# Designing a minibinder for a peptidase S24/S26A/S26B/S26C domain-containing protein

The target is a peptidase S24/S26A/S26B/S26C domain-containing protein from Eubacteriales.

Target sequence: MPETFSLAEYADIIREVLDSGGEFTLFPRGTSMLPLIVEGRDSVTLEKRPPKTGDIAFYQRADGSFVLHRAIAFNGDTYTMCGDNQTAPEQGIEPRQVIASVKYVTRRGKRTDGSLGYKIYLLLWRSFFVRRVYFRLRRLFHGS

Starting binder: SEEDARKYLKEMRAARREQRRQIAAIKANPTPDSKAQIKAVNDQLVADLRALNEKYGVPDVVI

All structures and binding outcomes here are predictions from modelled interfaces, not measurements.

## The binder's second helix and tail

Q: The starting binder is the first reference. What do L49T in its second helix and P59I in its tail do?

A: Predicted affinity is much lower, and no reliable complex emerges. Binder L49 had rested against target T25 and F27, and binder P59 against target E3. Losing leucine's reach or proline's rigidity could be responsible.

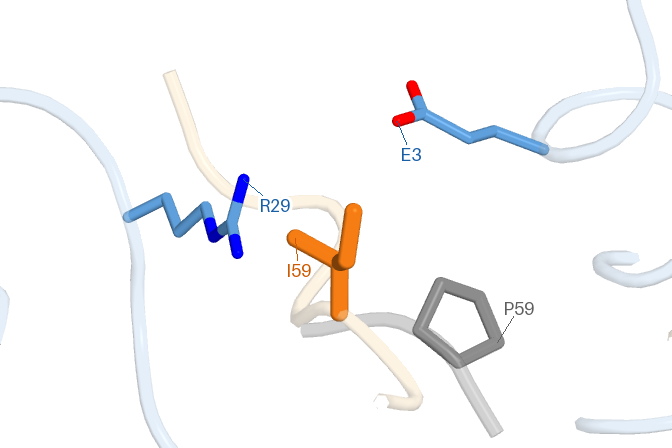
P59I near target E3 and R29, with the old side chain gray, the new one orange and target residues blue. The close-ups each come from a single predicted structure, whose polar contacts are dashed; the discussion ignores those that don't recur across predictions.

Q: What about S1L at the N-terminus, R50V in the second helix, and V61M and I63L in the tail?

A: This mutant has far lower predicted affinity and cannot be placed with confidence. In the reference, V61 meets target Y10, L26 and F66, while I63 meets target P28, M33 and L68. Both also hydrogen-bond to the target through their backbones. Reshaping them may disturb the tail, but no change is isolated.

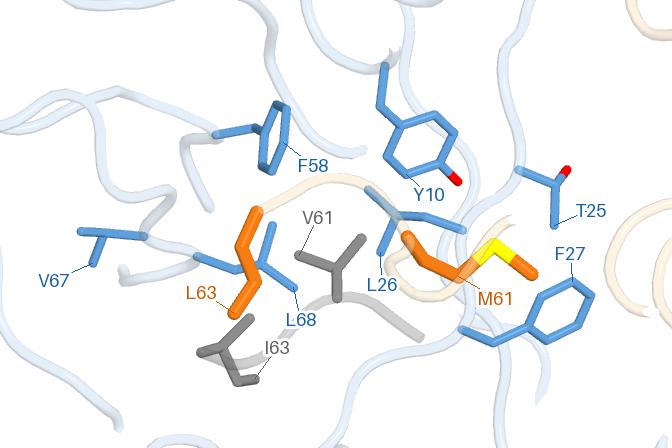
I63L and V61M overlaid on the earlier pose, near target Y10, L26, F27 and L68.

Q: How does the tail respond to D60N and I63E?

A: Predicted affinity is about the same, so the reference stays. Binder N60 keeps contact with target R29 but leaves F27. Binder E63 exchanges isoleucine's hydrophobic contacts and backbone bond for a hydrogen bond to target S32. A hydrophobic final residue seems dispensable here.

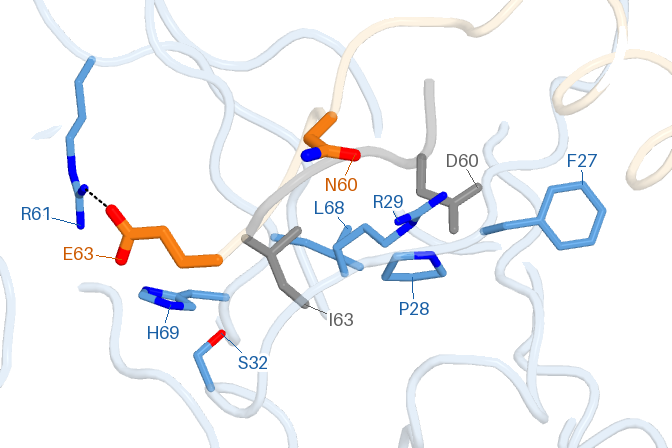
I63E and D60N near target F27, R29, S32 and L68.

## The binder's first helix

Q: What follows from A5D, L9I and R13I in the first helix, plus L45F in the second?

A: The result is much lower predicted affinity, with no dependable binding position. Binder A5 and L9 had both touched target I13, and A5 also target F5. Aspartate may be costly against that hydrophobic surface, though the other changes could contribute.

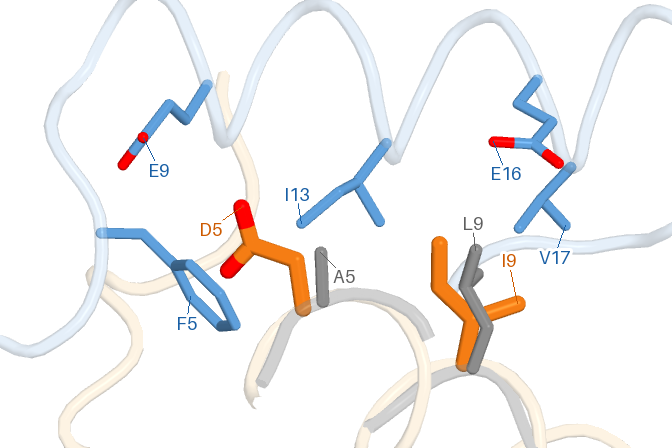
L9I and A5D overlaid on the earlier pose, near target F5, I13 and V17.

Q: What does L9K do alone?

A: Predicted affinity is lower. The binder adopts a different pose, in which K9 leaves target I13 and only grazes target T4 and F5. A charged side chain probably suits the original hydrophobic contact poorly.

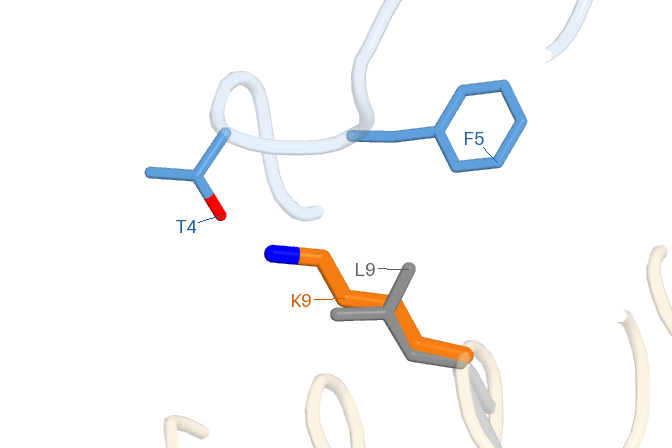
L9K near target T4 and F5, with the old binder overlaid on the new pose.

Q: And L9H together with R50V?

A: Here too, predicted affinity is lower. The pose shifts, taking binder H9 to target S6, and binder A5 and Y8 also lose target I13. Binder V50 still touches target F27, as arginine did, so the polar histidine is the likelier cause.

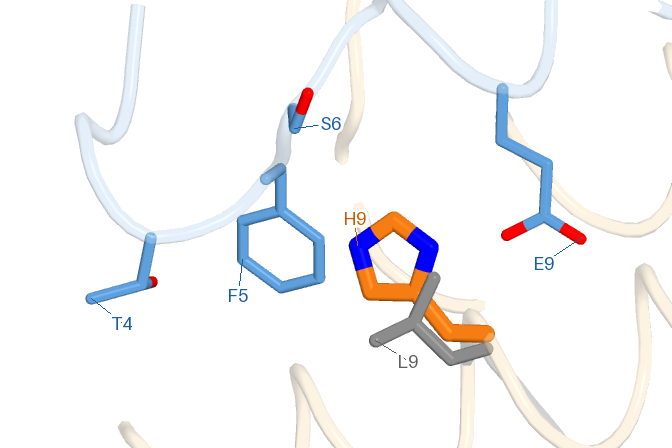
L9H near target S6 and E9, with the old binder overlaid on the new pose.

Q: What happens when position 5 grows, with A5L?

A: Predicted affinity hardly moves, and the change is not kept. Leucine retains target I13 but loses F5, and binder Y8 loses both. New contacts elsewhere may offset these losses.

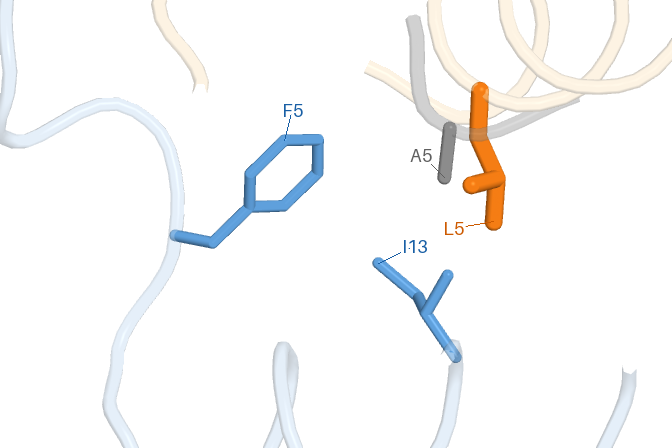
A5L beside target F5 and I13.

## Around the target's R108–R111 loop and the binder's tail

Q: What is the effect of K39G and Y56F in the second helix, with P59K and D60N in the tail?

A: Far lower affinity is predicted, and the model finds no convincing pose. Binder K39 had touched target G109, and the backbone of binder Y56 had bonded to target T4. Glycine can weaken a helix, and removing proline can loosen the tail. D60N was tolerated earlier, making it a weaker suspect.

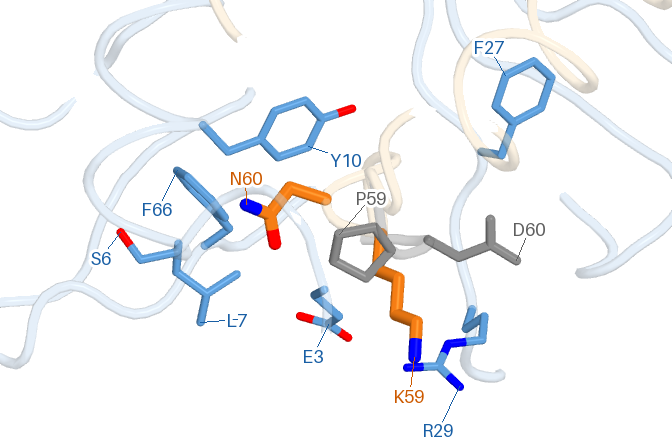
D60N and P59K overlaid on the earlier pose, near target E3, F27 and R29.

Q: What does Q19E in the first helix do?

A: Predicted affinity is higher, and this mutant becomes the reference. Glutamine had only brushed target R111, whereas glutamate forms a salt bridge with it. Adding an opposite charge at nearly the same size plausibly explains the gain.

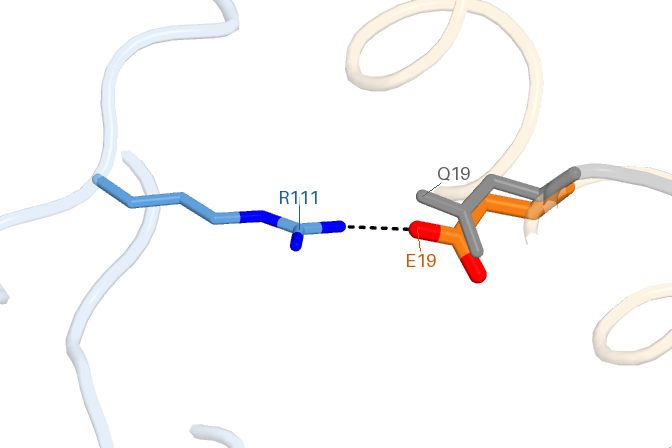
Q19E beside target R111.

Q: How does A5L fare alongside V62A in the tail?

A: Predicted affinity is essentially unchanged, and neither change is kept. Binder L5 again holds target I13 and loses F5. Binder position 62 only skims target R29 and F66 with either side chain, so shortening it probably costs little.

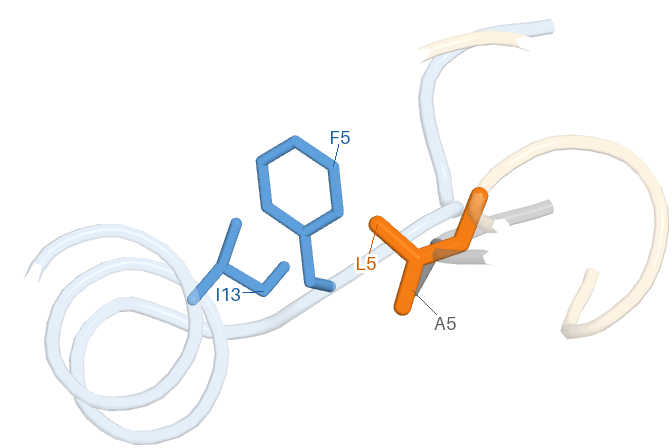
The A5L change with target F5 and I13.

Q: What comes of lengthening an acid in the second helix, with D43E?

A: The mutant matches the reference in predicted affinity and is set aside. Aspartate had hydrogen-bonded to the backbone of target G109, while glutamate lies against target R108 and G109. The exchange appears even.

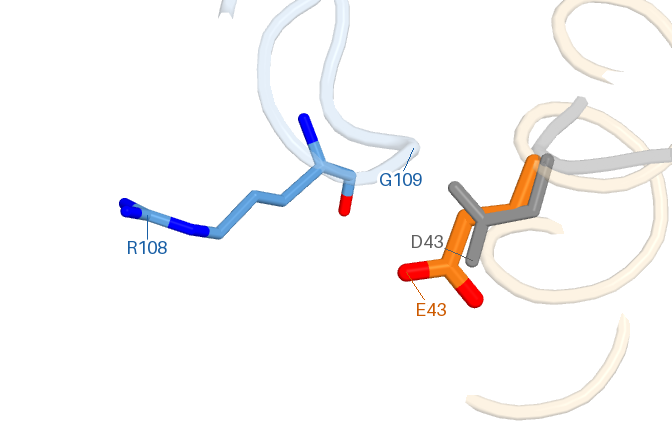
D43E beside target R108 and G109.

Q: What about N42F in the second helix and V61I in the tail?

A: Higher predicted affinity makes this the new reference. Binder F42 gives up asparagine's hydrogen bonds but still lies against target G109 and R111, where a flat ring may fit well. Binder I61 trades target L26, F66 and a backbone bond to F27 for contact with Y10 and F58. Nearby, binder P59 settles against target F5, L7 and Y10. Either change could drive the gain.

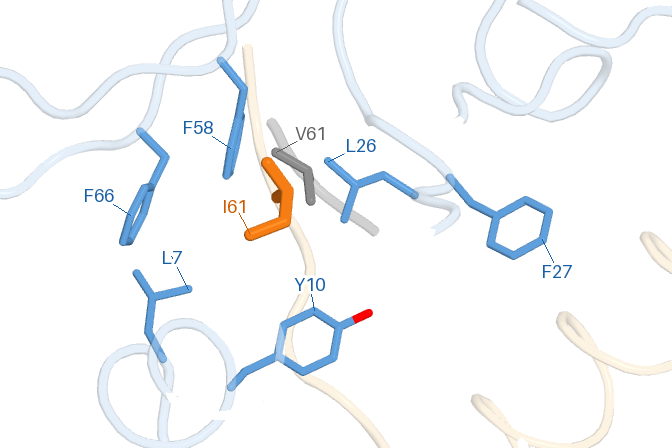
V61I among target L7, Y10, L26, F27, F58 and F66.

## Both binder helices and the start of the tail

Q: What do Y8L and L9A in the first helix, R50H in the second and G57Y in the tail do?

A: Predicted affinity is much lower, with no credible bound arrangement. Binder Y8 had covered target F5, I13 and F24, and binder L9 had touched target I13, so smaller side chains may leave gaps. Binder R50 had met target F27 and bonded to the backbone of G40, which histidine may not reach. The causes cannot be separated.

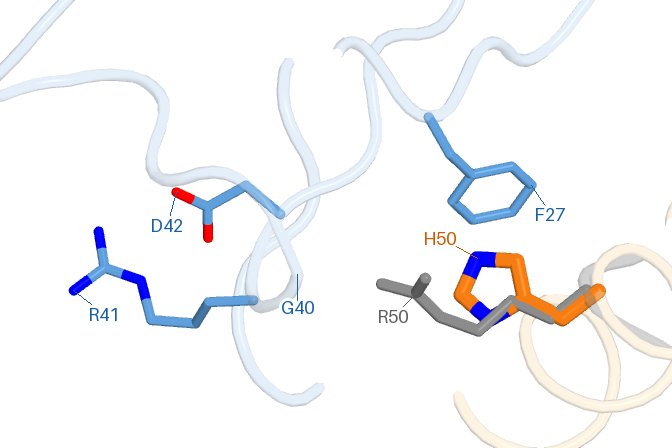
R50H overlaid on the earlier pose, near target F27, G40, R41 and D42.

Q: How do D4L, R6Q and L9I in the first helix combine with D43E?

A: Together they give higher predicted affinity, and all are carried into the reference. Binder L4 adds target T4 to aspartate's F5 contact. Binder Q6 hydrogen-bonds to target E16, where arginine had no steady partner. Binder I9 extends beyond target I13 to E16 and V17, and binder E43 again meets target R108 and G109.

D43E was neutral alone, which suggests the first helix supplies the gain. The earlier loss in a mutant containing L9I probably owed more to its other changes.

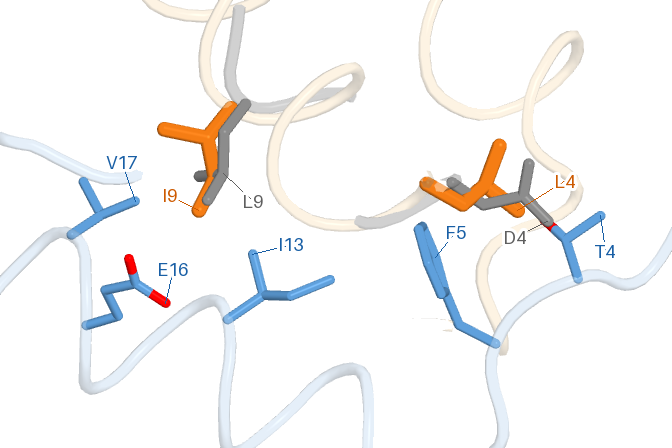
L9I and D4L near target T4, F5, I13, E16 and V17.

Q: What happens in the tail with G57S and P59L?

A: Predicted affinity falls far below the reference. Proline had nestled against target F5, L7 and Y10, but leucine only grazes Y10. Serine, like glycine, makes slight contact with target P2 through F5. Binder L4 and Y56 lose target T4. Glycine's backbone freedom or proline's fixed shape may be needed to position this segment.

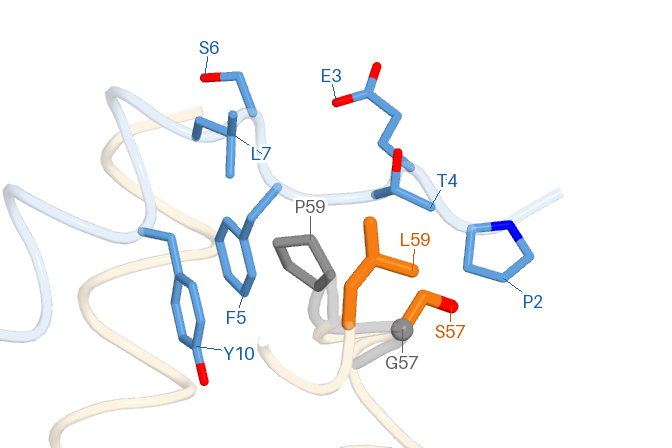
P59L and G57S near target P2 through L7 and Y10.

Q: What do F42Q and L49Y do in the second helix?

A: This pair yields much lower predicted affinity. Binder Q42 keeps target R111 but loses G109. Binder Y49 still meets target T25 and F27, yet in the first helix M12 loses target V17 and R16 loses its hydrogen bond to target T25. Tyrosine's bulk may displace that helix, though losing the ring at 42 could also matter.

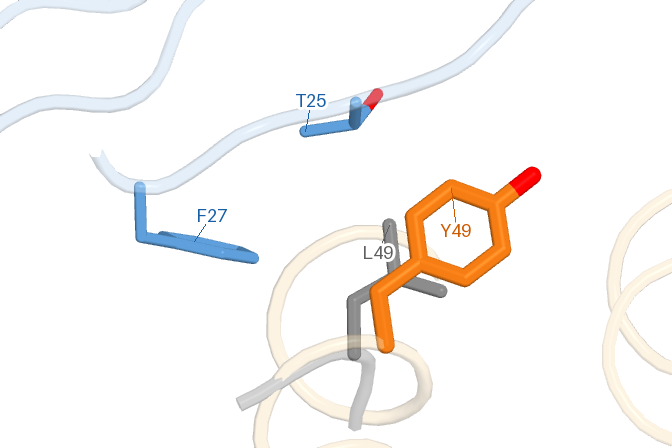
L49Y beside target T25 and F27.

## What the target asks of a binder

The best design carries D4L, R6Q, L9I, Q19E, N42F, D43E and V61I. Its modelled interface is confident, and its predicted affinity is much higher than at the start.

Final binder: SEELAQKYIKEMRAARREERRQIAAIKANPTPDSKAQIKAVFEQLVADLRALNEKYGVPDIVI

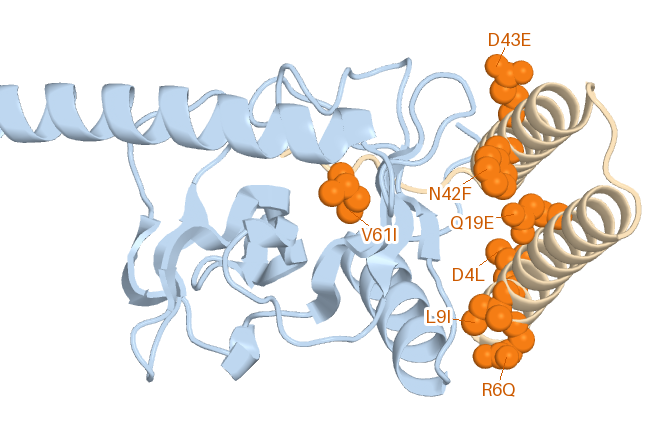
The final complex, with the target pale blue, the binder pale orange and side chains that differ from the start as orange spheres.

The predictions favor a hydrophobic first-helix face, with binder L4, A5, Y8, I9 and M12 covering target F5, I13, V17 and F24. Beside it, binder Q6 and R16 supply polar partners for target E16, E23 and T25. The clearest single gain comes from an acid at binder 19, facing target R111.

In the second helix, the favored design places an aromatic ring at 42 against target G109 and R111, and moderately sized hydrophobic residues, V46 and L49, against target F27. Its tail has P59 and a branched hydrophobic residue at 61 against target Y10, with backbone bonds to target R29. Binder positions 43, 62 and 63 appear more tolerant.

The predictions disfavor charged or polar residues at binder 9. They also caution against replacing binder L49, G57 or P59: every mutant that did so has much lower predicted affinity, although none of those changes was tested alone.